Target, an HTH tetR-type domain-containing protein: MTPEPIERPAEAEATRRVGRPRRDQHELLAAAAAVFVEHGVDAPVRVIAARAGVGMGTIYRHFPTRAELVVAVYRHQVEACAEAGPRLLAESATAEAALRAWVALFVEFLVTKHGLAGALRGDNAGSDALHGYFVDRLVPVCGSLLDAARAERGPSSAGQPVVNGYSLLKGIGNLCIGAAGDSDYDADQLVQALVSGALAGISST

Starting binder, a nanobody: QLQLVESGGGLVQAGGSMRLSCAASRNIDDYIMGWHRQAPGKQRELVAKIIDEKEVYADSVKGRFTISRDNTKNTVYLQMNSLKVEDTAVYYCAAVKLSNMAYYWGQGTQVTVSS

The site spans two mostly helical stretches of the target, G85 to A95 and V141 to G154. Numbering is sequential along each chain, without an antibody scheme. Every structure and every effect on binding here is a computational prediction, not a measurement.

On the first stretch, the binder's I32 (CDR1) and I51 (CDR2) rest against target A90, framework L46 meets target A93, and K49 hydrogen-bonds to the backbone of target L89 and S92. In CDR3, M101 bridges both stretches, while Y103 lies against target A148 and hydrogen-bonds to target E152. Framework H36, R44 and W105 add contacts around target A151 to G154. Each round mutates the baseline, meaning the best design so far.

Round 1. With D52G, K54L and V56I in place, the binder is predicted to fall far short of the baseline. Binder D52 and K54 have no lasting contact and V56 only grazes target A93, yet the variant cannot be placed reliably on the target. The contacts do not explain this, though glycine might make CDR2 too flexible.

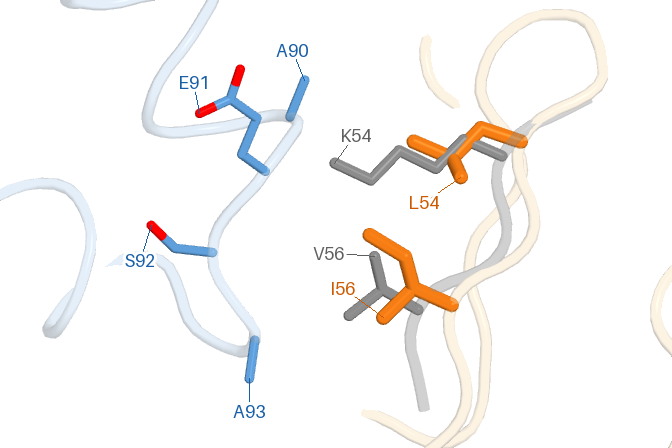
V56I and K54L near target A90 to A93, with old side chains gray, new ones orange and target residues blue. Each close-up shows one of several predicted models, with close polar atoms joined by dashes; some don't hold up in repeat predictions, and the text doesn't count them.

Round 2. If you make I32V, V56A, L98S and Y103L, predicted binding goes down sharply. No dependable bound arrangement emerges, so we must reason from the old contacts. Leucine cannot supply Y103's hydrogen bond to target E152, and the other mutations shorten side chains near target A90, A93 and P86. Any of these could contribute.

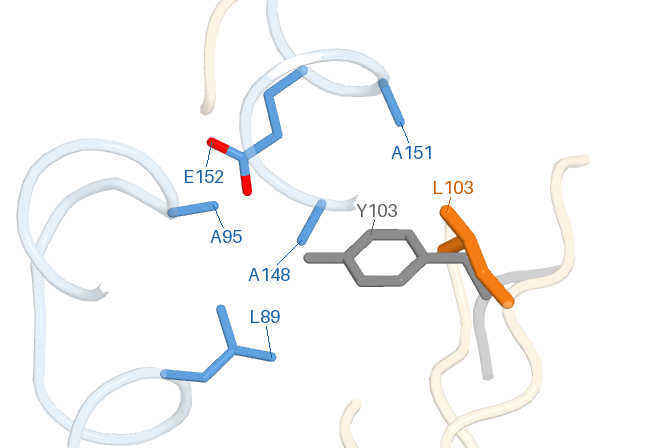
Y103L, overlaid on the baseline's pose, near target A148, A151 and E152.

Round 3. If the binder undergoes V56L, V96I, L98P and Y103V, its complex is expected to form far less readily. Binder V56, V96 and L98 only skim the target, so losing the tyrosine's ring and hydroxyl is a natural suspect. Proline could also distort CDR3, and the variant's placement is too uncertain to separate these ideas.

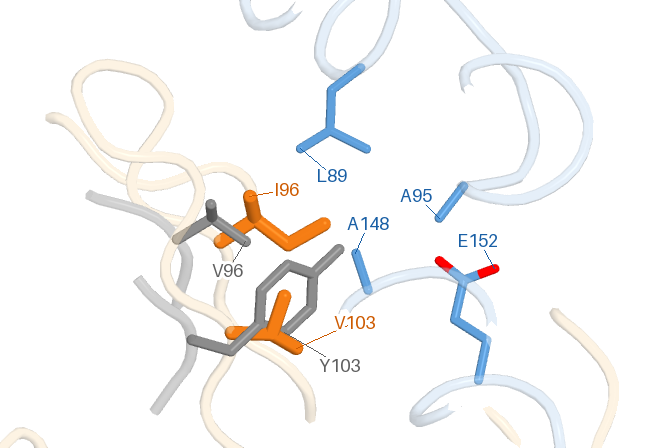
Y103V and V96I beside target L89, A95, A148 and E152.

Round 4. Bearing I51W, V56I, M101L and A102E, the binder has about the same predicted strength, and the baseline stays. W51 keeps the contact with target A90, and I56 settles against target E91 and A93. The shorter L101 holds target P86, S144 and L145 but gives up G85, L89 and V141, while binder position 102 remains out of contact. Gains and losses may cancel.

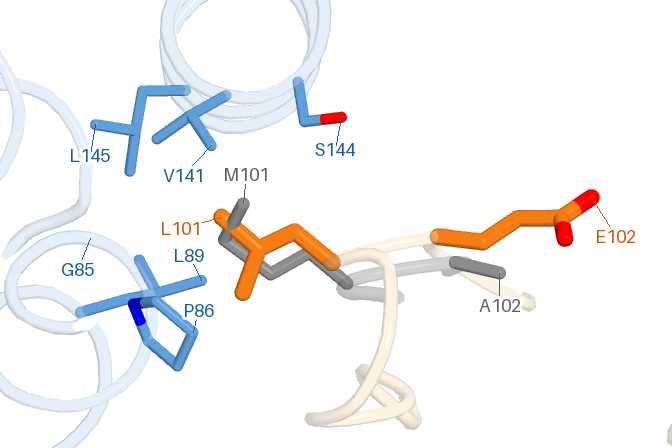
M101L and A102E with target G85, P86, L89, V141, S144 and L145.

Round 5. Grafting I51Y, N100F and Y103F onto the baseline greatly loosens its modelled grip. Phenylalanine keeps Y103's ring but lacks the hydroxyl, which suggests that the hydrogen bond to target E152 matters. However, the new rings at binder positions 51 and 100 could crowd target A90 and S144, and there is no trustworthy structure to check.

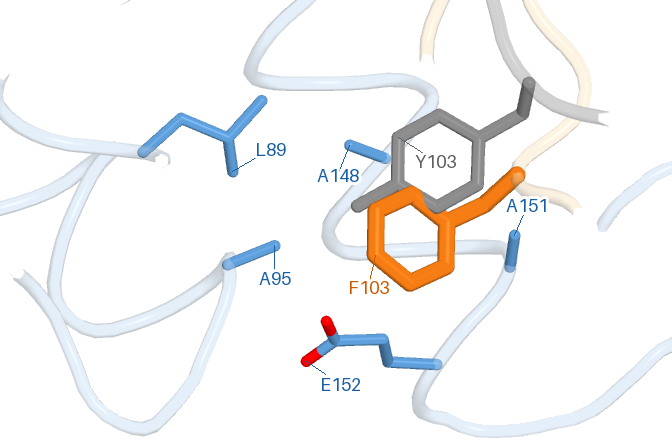
Y103F among target L89, A95, A148, A151 and E152.

Round 6. Predicted consequence of I32V, K54L and Y103W: much weaker binding. Again the binder finds no convincing position. Tryptophan can donate a hydrogen bond, but it is bulkier than tyrosine and holds its donor elsewhere, so it may fit poorly by target A148 and E152. I32V also trims a side chain that meets target A90.

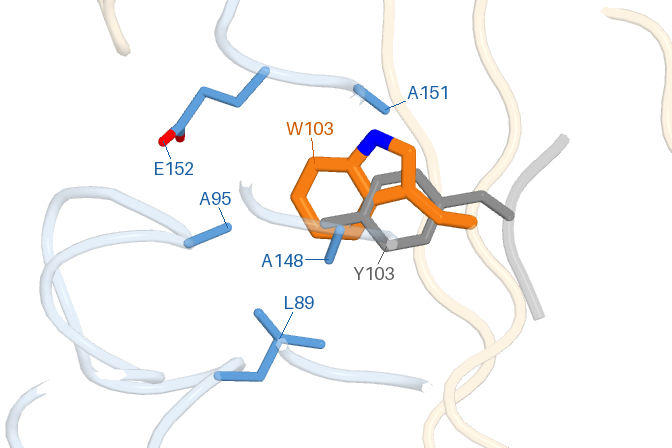
Y103W near target A148, A151 and E152.

Round 7. With V56W, L98F and Y103V in place, the binder is predicted to underperform the baseline badly. Large rings replace side chains that brush target A93 and P86, while valine removes the group that bonds to target E152. The bound geometry is unresolved, but extra hydrophobic bulk elsewhere does not seem to make up for the tyrosine.

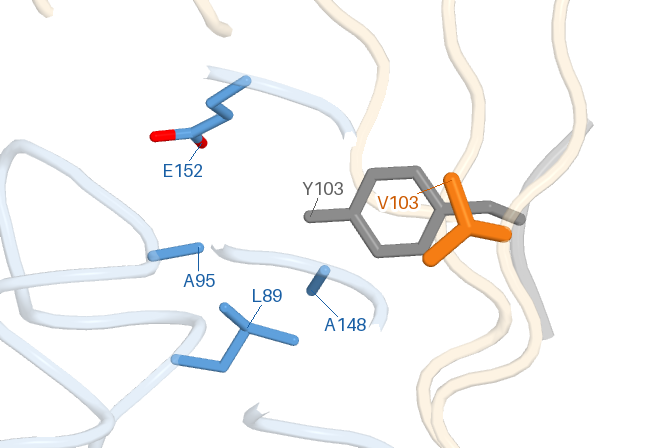
Y103V with target L89, A95, A148 and E152.

Round 8. If you make I32T, K54R, V56I and A102R, predicted binding goes up, and this variant becomes the baseline. I56 sits against target A93, which valine only grazed. T32 lets go of target A90, but binder L98 now contacts it. Neither arginine has a steady partner, although added positive charge might suit a site bearing target E91 and E152. No single mutation can take the credit.

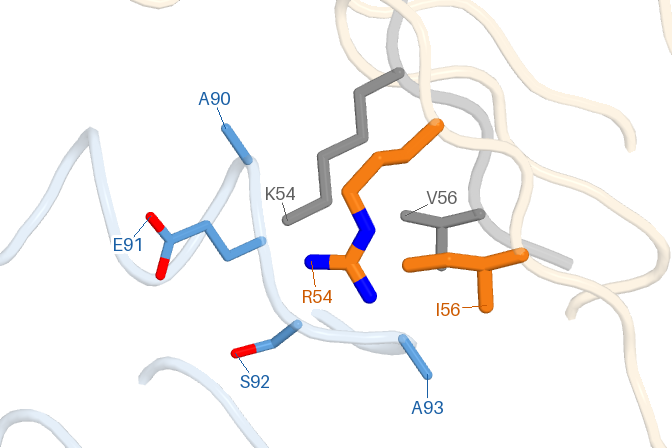
V56I and K54R beside target A90, E91, S92 and A93.

Round 9. If the binder undergoes I51Y, I56E, L98K and Y103R, the complex is expected to form much less readily. Charged side chains replace those lying on target A93, A90 and A148, and no reliable complex results. Burying charge against alanine is generally costly, which may outweigh any attraction between the new arginine and target E152.

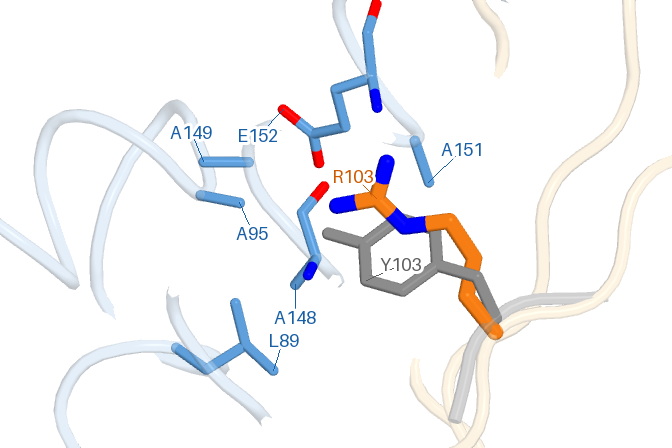
Y103R, overlaid on the baseline's pose, near target A148, A149, A151 and E152.

Round 10. Bearing T32I, I51Q, R54L and M101L, the binder binds with roughly unchanged computed strength, so the baseline holds. I32 gains target L89 and A90, and L54 gains target A90 and E91. Q51 keeps target A90, while L101 loses target V141. Elsewhere, binder N100 adds a backbone hydrogen bond to target S144 and Y103 reaches target A151, but L98 leaves target A90. New contacts need not mean a better design.

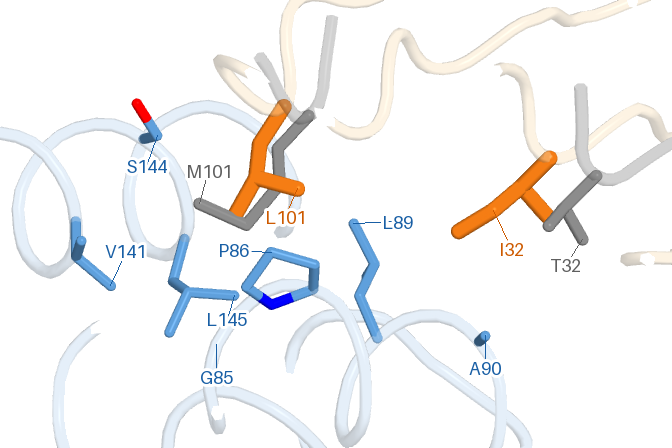
M101L and T32I with target P86, L89, A90, V141, S144 and L145.

Round 11. Grafting T32I, I56V and K97P onto the baseline improves its predicted grip, and all three carry forward. I32 meets target L89 and A90, and V56 retains target A93. The shifts at binder N100, Y103 and L98 seen in round 10 recur. Like the lysine before it, P97 has no steady contact, but it might help by stiffening CDR3 in a suitable shape.

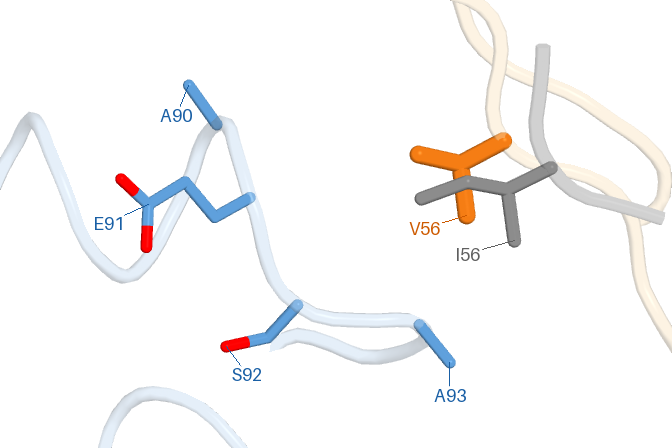
I56V next to target A90 to A93.

Round 12. Predicted consequence of I51Q, R54L and M101L: strengthened binding, and a new baseline. L54 lies against target A90 and E91, which arginine only brushed, plausibly giving better nonpolar packing. Q51 keeps target A90, and L101 keeps target P86, L89, S144 and L145 while losing G85. These mutations brought no gain in round 10, whose variant differs from this one only by having I56 and K97, so context appears to matter.

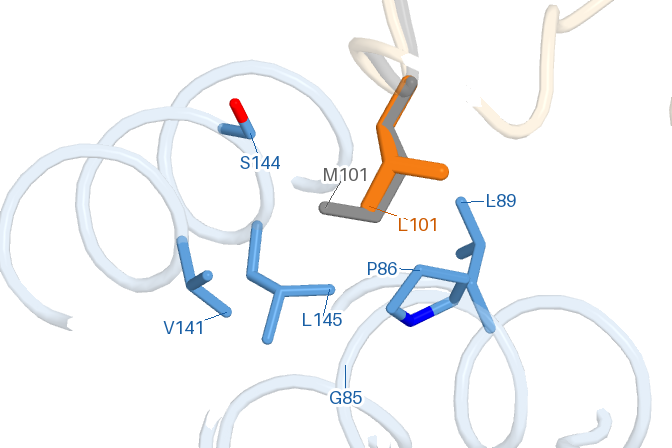
M101L among target G85, P86, L89, V141, S144 and L145.

Round 13. With Q51A, L54T, E55I and R102Q in place, the binder is predicted to roughly match the baseline, which is kept. A51 now scarcely reaches target A90, and T54 holds only target E91. Binder positions 55 and 102 stay out of contact. This edge of the interface seems to tolerate smaller side chains.

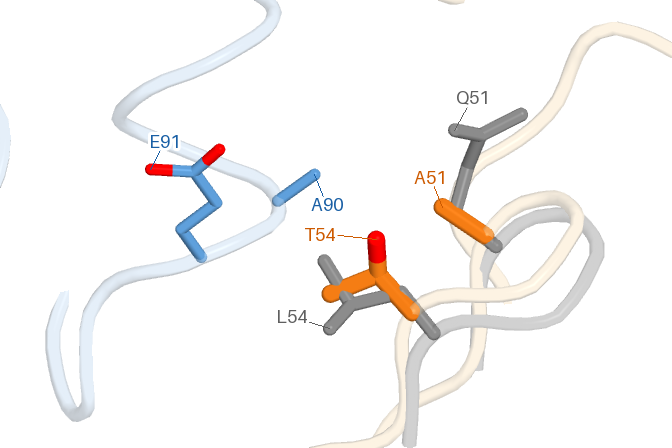
L54T and Q51A beside target A90 and E91.

Round 14. If you make V96A, L98I and L101I, predicted binding drops steeply. The mutations look mild, yet the binder loses any well-defined placement. Isoleucine branches closer to the backbone than leucine and may fit poorly where L101 meets target P86, L89, S144 and L145. Binder V96 and L98 touch the target only lightly, but could support the loop's shape.

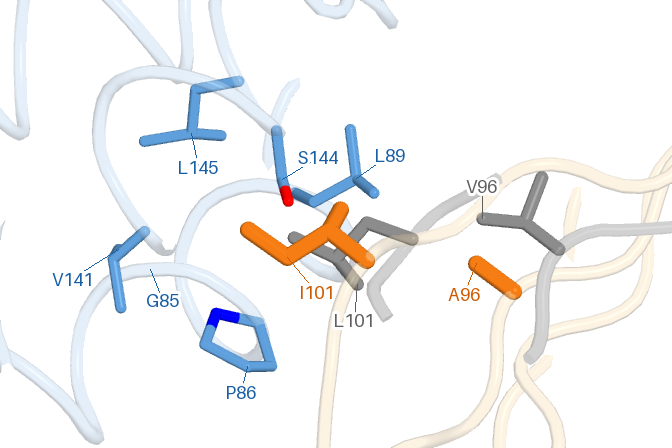
L101I and V96A near target P86, L89, S144 and L145.

Round 15. If the binder undergoes L54I, E55I, V56I and R102G, its complex is expected to form far less readily. The contacts offer no explanation: I54 still meets target A90 and E91, I56 still meets target E91, and binder positions 55 and 102 remain unengaged. One possibility is that glycine loosens the backbone between binder L101 and Y103.

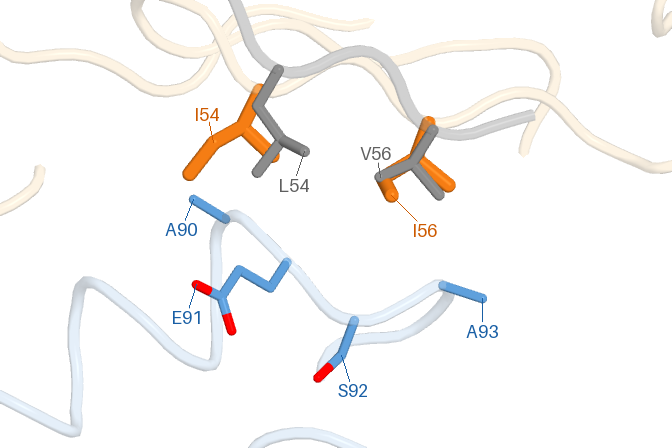
V56I and L54I with target A90, E91, S92 and A93.

The best design overall comes from round 12. It differs from the start by I51Q, K54L, K97P, M101L and A102R, and is predicted to bind far better, with a confidently modelled interface.

Its sequence: QLQLVESGGGLVQAGGSMRLSCAASRNIDDYIMGWHRQAPGKQRELVAKIQDELEVYADSVKGRFTISRDNTKNTVYLQMNSLKVEDTAVYYCAAVPLSNLRYYWGQGTQVTVSS

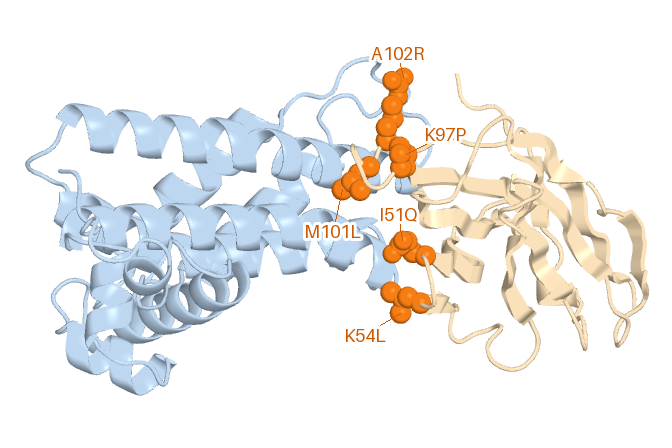
The whole final complex, target pale blue and binder pale orange, with side chains that differ from the start as orange spheres.

For this target, the predictions favor a binder anchored by CDR3. Y103 covers target A148 and A151 and hydrogen-bonds to E152, leucine or methionine at binder position 101 sits among target P86, L89, S144 and L145, and N100 adds a backbone hydrogen bond to target S144. Along target L89 to A93, they favor K49's hydrogen bonds surrounded by aliphatic side chains at binder positions 32, 46, 54 and 56, while position 51 is more permissive. P97 and R102 accompany gains without steady contacts, though neither is tested alone.

The predictions argue against replacing Y103, since every variant that does so fares far worse, albeit always with other mutations present. With the same caveat, they disfavor glycine at binder position 52 or 102 and isoleucine at 101.